# Designing a minibinder for ATG12

The target is the ubiquitin-like protein ATG12 from *Plasmodiophora brassicae*, or possibly one domain of it. The binding site spans strands, a helix and a positively charged loop.

Target sequence: MESSSGSAPGKVVIHLRAGPNADILRKAKYQVDRSAPFSVVQRLLRSLLHLEPKDNLFVYCSAAFCPTPDAVVGDLFDCFAVNNELPVHYCRADAWG

Starting binder, 63 residues: PTLRERAKDALIQLILSYLPNPDRKSAREYMEAYLRRNYPGLSPEEIEEIVEEKLELWEDIYG

A model of the two together, with the target as the first chain:
């Protein structure tokens, strides 16, 4: 028995959250295919933040876990989702200095 | 959000939902057609500017 529960089939909602001293995005929630590699989220963030290839960006799902670019978004969602959304935190390296 | 901002958000979501597997020219044509159909308040010049910006994202993800 399968019921519709809120997101489109095969997609999850990610919630992009600014870390300390990071720019806050006007739109912070996106639907992403469960099968997508995490690099899609990283590249999206770079575009939204207008970063150049040389700019540092750190992206993490919990205080202790930075996913690799090839991690599967759906697996991260299953492990770390809160309120049916995957929280994805970002910051620049300077935010720790 | 402005009409331009909504159009940019829509193209981002379209890209994240996987465009058909084509070259850059085909990706451009799909994005332009999408905006013409769904955002008729945008001028052709605005559509071209937005699509060119989002083609960079498309290339980063799929190119």
């Amino acid at each position: 028995m399968e019921s519709s529960s809120g997101s489109a089939p095969g997609k999850v909602v990610i919630h992009l959250r600014a870390g300390p001293n990071a720019d806050i995005l006007r739109k912070a929630k996106y639907q992403v295919d469960r099968s997508a590699p995490f690099s899609v989220v990283q590249r999206l963030l770079r575009s939204l933040l207008h970063l150049e290839p040389k700019d540092n960006l750190f992206v993490y799902c919990s205080a202790a876990f930075c996913p690799t670019p090839d991690a599967v978004v759906g697996d991260l969602f299953d492990c770390f989702a809160v309120n049916n959304e995957l929280p994805v935190h970002y910051c620049r390296a300077d935010a720790w200095g | 959000p402005t009409l331009r901002e909504r159009a940019k958000d829509a193209l981002i979501q379209l890209i994240l939902s996987y465009l058909p597997n084509p070259d850059r020219k085909s990706a451009r044509e799909y994005m332009e057609a999408y905006l013409r159909r769904n955002y008729p308040g945008l001028s052709p010049e605005e559509i071209e500017e937005i699509v060119e910006e989002k083609l960079e994202l498309w290339e980063d993800i799929y190119g």

All structures and binding effects here are computational predictions, not experimental measurements.

At the start, the binder's first helix meets the target's loop at Arg26 and Lys27 and a strand at Tyr30 and Gln31. Its third helix rests against the target's helix at Val40, Arg43 and Leu44. Each mutant is made from, and compared with, the baseline, meaning the best design so far.

## The margin of the first helix

Does changing the binder's tyrosine 18 to phenylalanine undermine binding? Yes, the prediction is far worse. Tyr18 has no steady contact with the target, yet removing its hydroxyl group leaves the binder without a reliable pose. The contacts do not explain the loss.

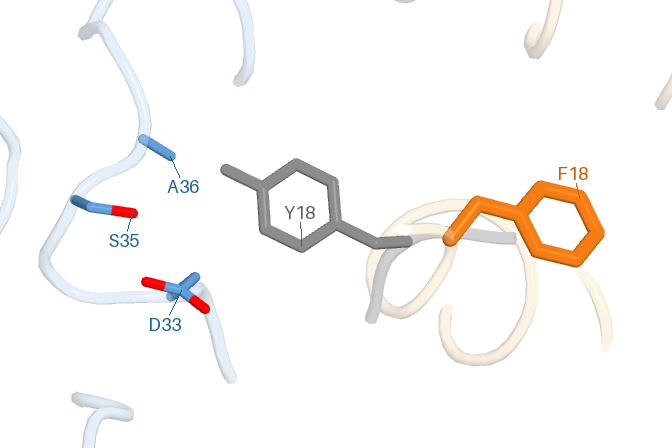
Tyrosine 18 (gray) to phenylalanine (orange), laid onto the baseline pose, with target Asp33, Ser35 and Ala36 (blue). The close-ups each come from a single predicted structure, whose polar contacts are dashed; the text counts only contacts that most of the models share.

## The third helix against the target's helix

If you change the binder's leucine 57 to asparagine, what would you anticipate? A steep decline in predicted binding. Leu57 rests against target Leu44, while the mutant cannot be placed with confidence. Asparagine is similar in size, but its polar amide is probably a poor partner for a hydrocarbon side chain.

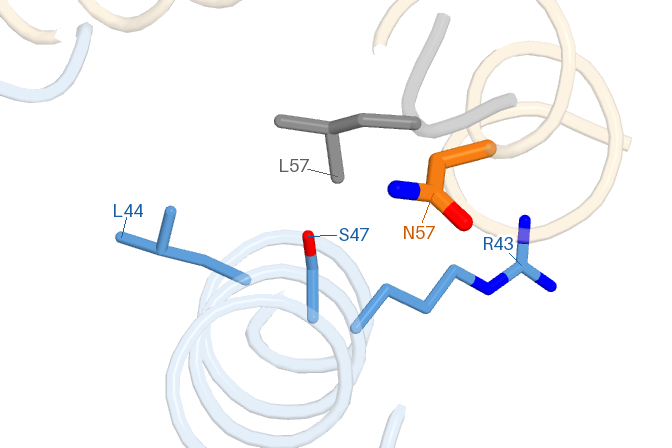
Leucine 57 to asparagine on the baseline pose, with target Arg43, Leu44 and Ser47.

How does changing the binder's isoleucine 61 to glutamate affect affinity? Predicted affinity falls sharply. Ile61 lies against target Val40 and Arg43, and no dependable pose emerges with glutamate. An acid could in principle pair with Arg43, but nonpolar contact seems to matter more here.

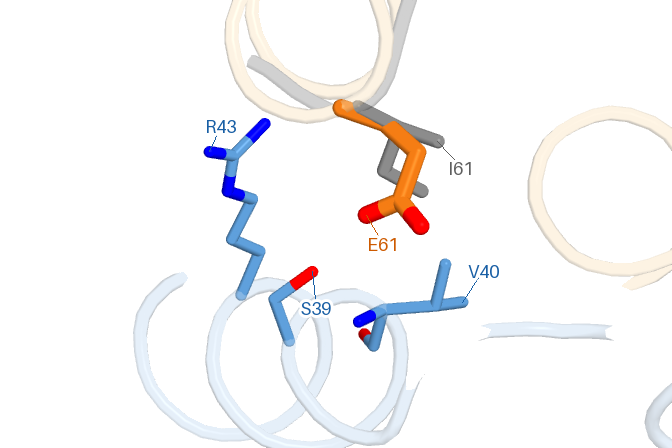
Isoleucine 61 to glutamate on the baseline pose, with target Ser39, Val40 and Arg43.

Before you order a binder with isoleucine 61 changed to arginine, should you expect binding to suffer? Yes, it is predicted to suffer badly, and the docking is again uncertain. Arginine may repel target Arg43, but since both charges fail, the simpler inference is that the patch by target Val40 needs a hydrophobic partner.

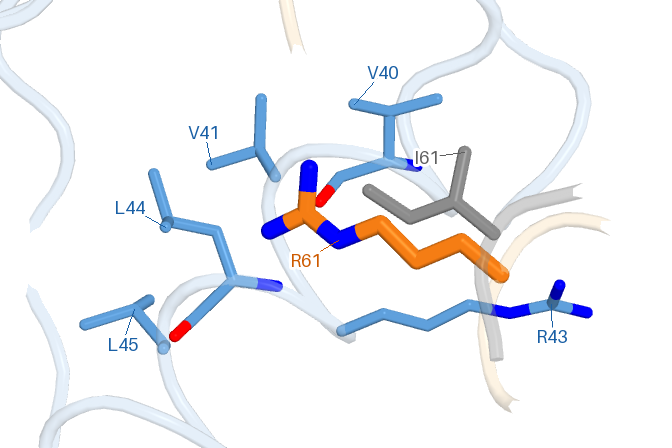
Isoleucine 61 to arginine on the baseline pose, with target Val40, Arg43 and Leu44.

## The first helix along the loop and strands

True or false: would changing the binder's glutamate 5 to proline outperform the baseline? False, it is predicted to fall far short. Glu5 lies against target Arg26 and forms a salt bridge with it, whereas the mutant has no convincing pose. Proline removes the charge and, lacking a backbone amide hydrogen, may also disturb the helix.

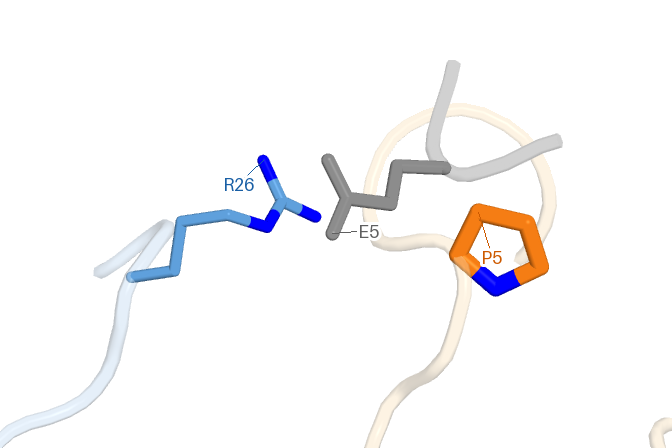
Glutamate 5 to proline on the baseline pose, with target Arg26.

Would the binder bind better or worse after changing its aspartate 9 to histidine? Much worse, according to the prediction. Asp9 forms a salt bridge with target Arg26 and touches Lys27, while the mutant's placement is unclear. Histidine is bulkier and mostly neutral, so it probably cannot replace an acid beside this basic loop.

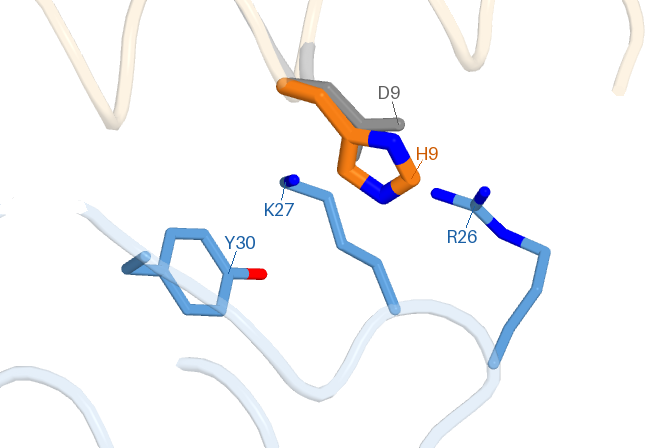
Aspartate 9 to histidine on the baseline pose, with target Arg26, Lys27 and Tyr30.

Does changing the binder's isoleucine 12 to glutamine undermine the baseline's hold on the target? Yes, modelled binding is far weaker. Ile12 sits against target Tyr30, and with glutamine no trustworthy pose is found. The aromatic ring likely prefers a compact, nonpolar neighbour to a flexible amide.

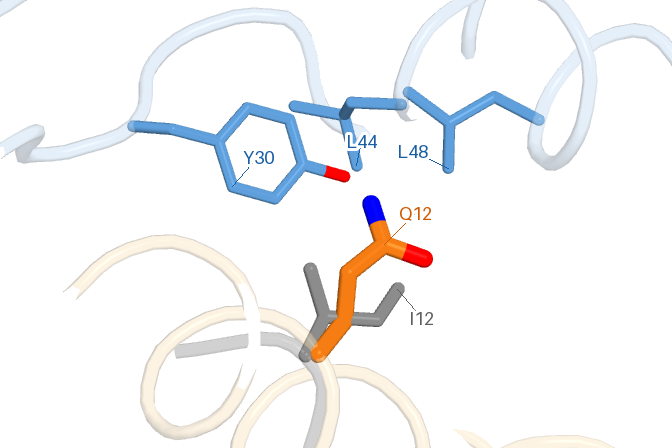
Isoleucine 12 to glutamine on the baseline pose, with target Tyr30, Leu44 and Leu48.

What would you anticipate from changing the binder's glutamate 5 to tryptophan? A decline in predicted binding. Tryptophan can stack against arginine, but it cannot keep the salt bridge to target Arg26, and the pose becomes uncertain. It fits a helix more easily than proline and still loses ground, suggesting that the negative charge itself matters.

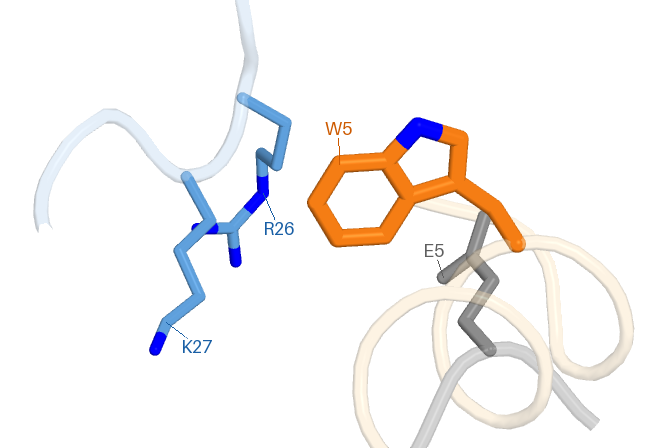
Glutamate 5 to tryptophan, with target Arg26 and Lys27.

What does changing the binder's tyrosine 18 to isoleucine do to affinity? Computed affinity decreases. The mutant has no settled placement, though Tyr18 has no lasting target contact to lose. Isoleucine and phenylalanine both lack a polar group, which may be what this position misses.

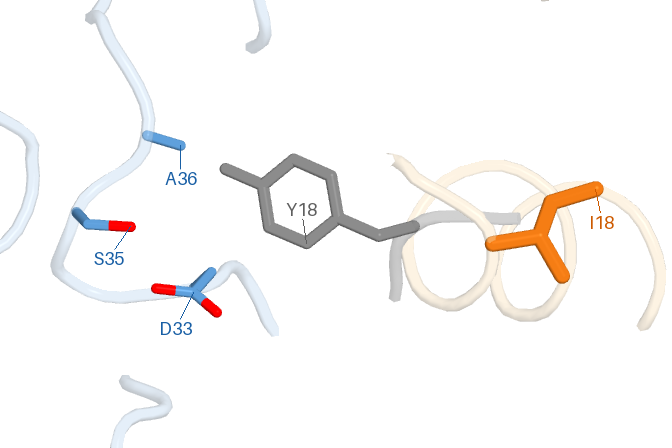
Tyrosine 18 to isoleucine on the baseline pose, with target Asp33, Ser35 and Ala36.

Before aspartate 9 to serine goes on the binder's order sheet, does it hurt binding? Yes, predicted binding suffers greatly. Serine cannot form the salt bridge to target Arg26, and the complex is no longer modelled with confidence. A small replacement now fails as a large one does, pointing to lost charge more than crowding.

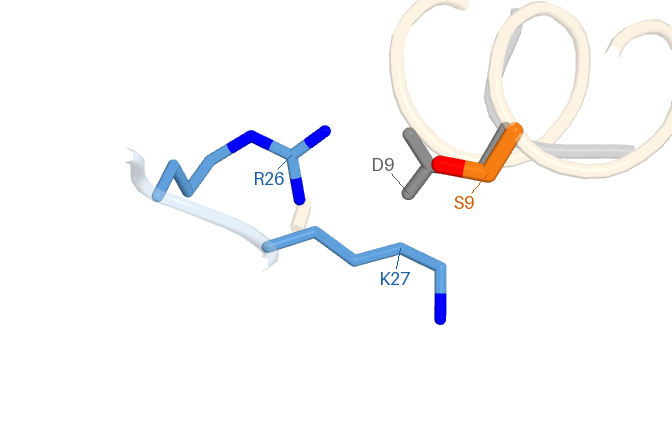
Aspartate 9 to serine on the baseline pose, with target Arg26 and Lys27.

Is it true that changing the binder's tyrosine 18 to glutamate would outperform the baseline? Yes, it is predicted to bind better. Like tyrosine, Glu18 makes no steady target contact, but new contacts appear elsewhere. Binder Leu16 reaches target Leu44, binder Ser17 touches target Lys11, and binder Asp60 forms a salt bridge with target Arg43.

The effect therefore looks indirect. Position 18 seems to favor polar side chains, and an acid may also complement this generally basic site. Glu18 is carried forward into the new baseline.

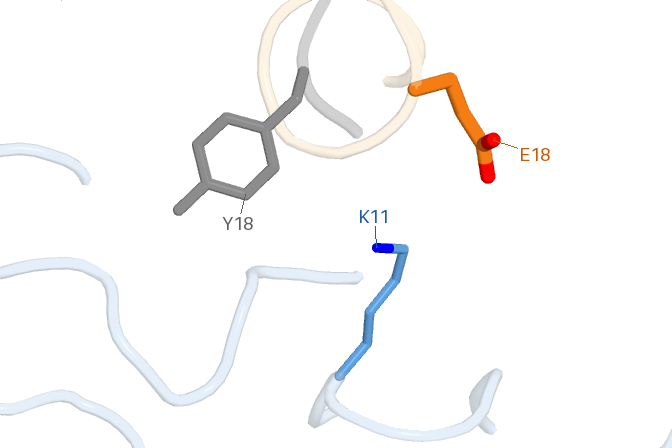
Tyrosine 18 to glutamate, with the earlier binder laid onto the mutant's pose and target Lys11 shown.

## Between the target's strand and helix

Would the binder bind better or worse after changing its leucine 16 to methionine? Worse, by the prediction. Leu16 touches both Tyr30 and Leu44 of the target. Methionine keeps Leu44 but trades Tyr30 for Val32, and binder Ile61 loses its contact with target Arg43. Hydrophobic character alone seems insufficient, and leucine's branched shape may fit better.

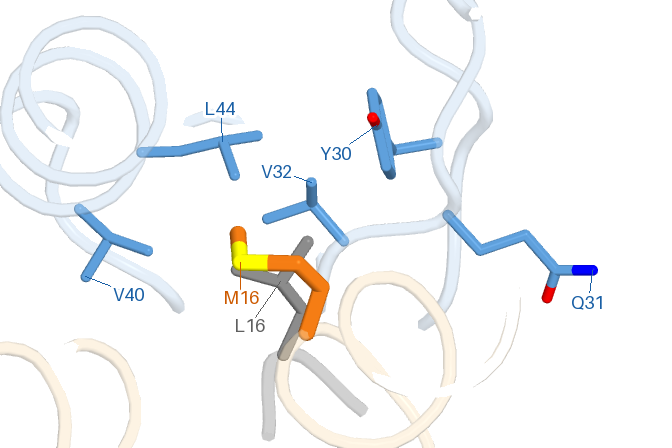
Leucine 16 to methionine, with target Tyr30, Val32 and Leu44.

Does changing the binder's leucine 16 to asparagine undermine the baseline? Yes, predicted binding drops heavily. Where leucine bridges target Tyr30 and Leu44, asparagine yields no reliable pose. Burying an amide between these side chains probably costs hydrogen bonds to water without replacing them.

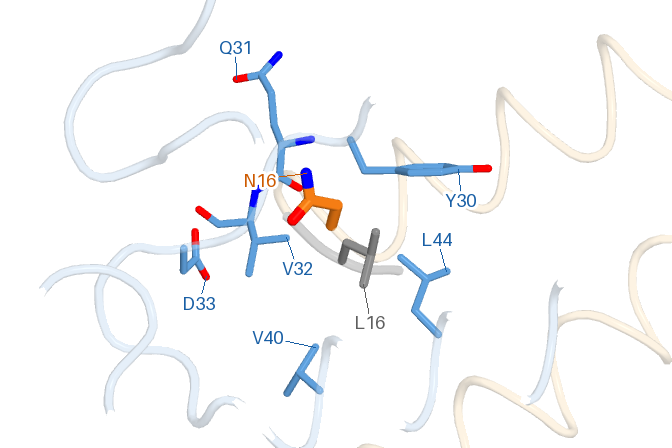
Leucine 16 to asparagine on the baseline pose, with target Tyr30, Val32 and Leu44.

If you instead change leucine 16 to tyrosine, what would you expect of the binder? A large decline in predicted binding, with no clear docking arrangement. The rigid ring may be too big for the space by target Tyr30 and Leu44. Together, the replacements suggest that this position selects for both shape and nonpolar character.

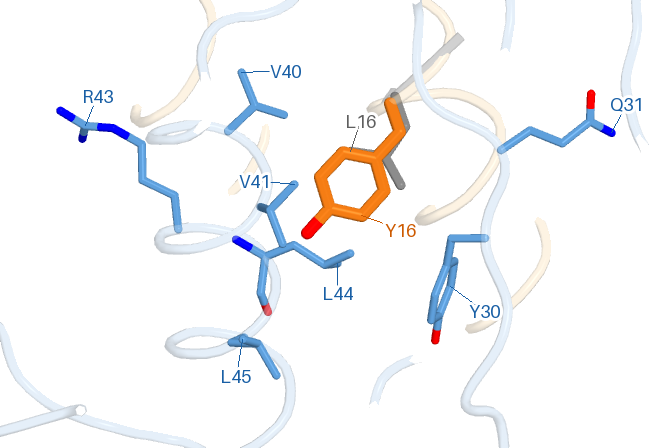
Leucine 16 to tyrosine on the baseline pose, with target Tyr30, Val40 and Leu44.

## The strand edge around target Gln31

How does changing the binder's glutamine 13 to isoleucine affect affinity? Expected affinity decreases greatly. Gln13 lies against target Gln31 and hydrogen bonds to its backbone, while the mutant cannot be positioned reliably. Isoleucine's side chain cannot make that bond, which may help align the binder's helix with the strand.

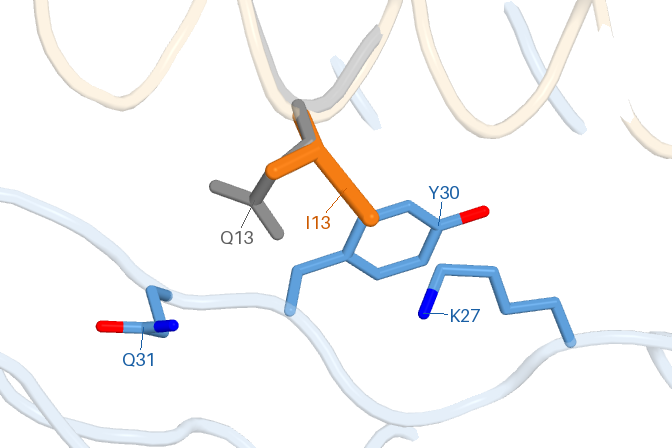
Glutamine 13 to isoleucine on the baseline pose, with target Lys27, Tyr30 and Gln31.

Before you order a binder with serine 17 changed to threonine, will the change hurt? No, it is predicted to help a great deal. Ser17 touches target Lys11 and makes a backbone hydrogen bond to it. Thr17 no longer shows that bond, but rests against both Lys11 and target Gln31. Its extra methyl group plausibly fills space against the strands while the hydroxyl preserves polarity. Thr17 joins the baseline.

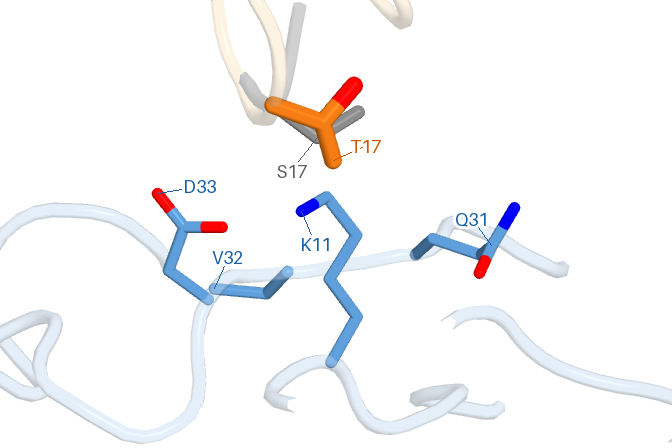
Serine 17 to threonine, with target Lys11, Gln31, Val32 and Asp33.

## The whole interface

The best design combines tyrosine 18 to glutamate with serine 17 to threonine. It is predicted to bind far better than the starting binder, and its interface is modelled with confidence.

Final sequence: PTLRERAKDALIQLILTELPNPDRKSAREYMEAYLRRNYPGLSPEEIEEIVEEKLELWEDIYG

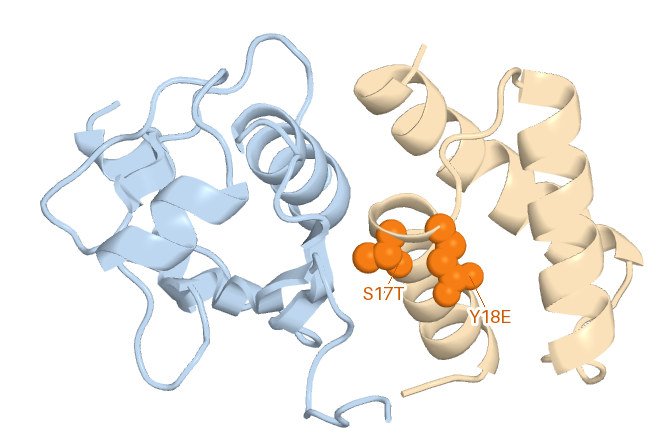
The final complex, with the target pale blue, the binder pale orange, and the changed side chains Thr17 and Glu18 as orange spheres.

The predictions favor acids at binder positions 5 and 9, facing target Arg26. They also favor branched hydrophobic side chains across the nonpolar surface: binder Ile12 on target Tyr30, Leu16 between target Tyr30 and Leu44, Leu57 on target Leu44, and Ile61 on target Val40 and Arg43. Along the strands, they prefer glutamine at binder position 13 for its hydrogen bond to the target's backbone, and threonine at 17 against target Lys11 and Gln31. Glutamate is preferred at 18, despite making no steady contact. Binder Pro1 and Asp60 also touch target Arg26 and Arg43, respectively, but no mutant tests them.

In the binder, the predictions argue against removing either loop-facing acid, putting polar or charged groups at the hydrophobic positions, replacing Leu16 with a longer or bulkier side chain, and making position 13 or 18 nonpolar.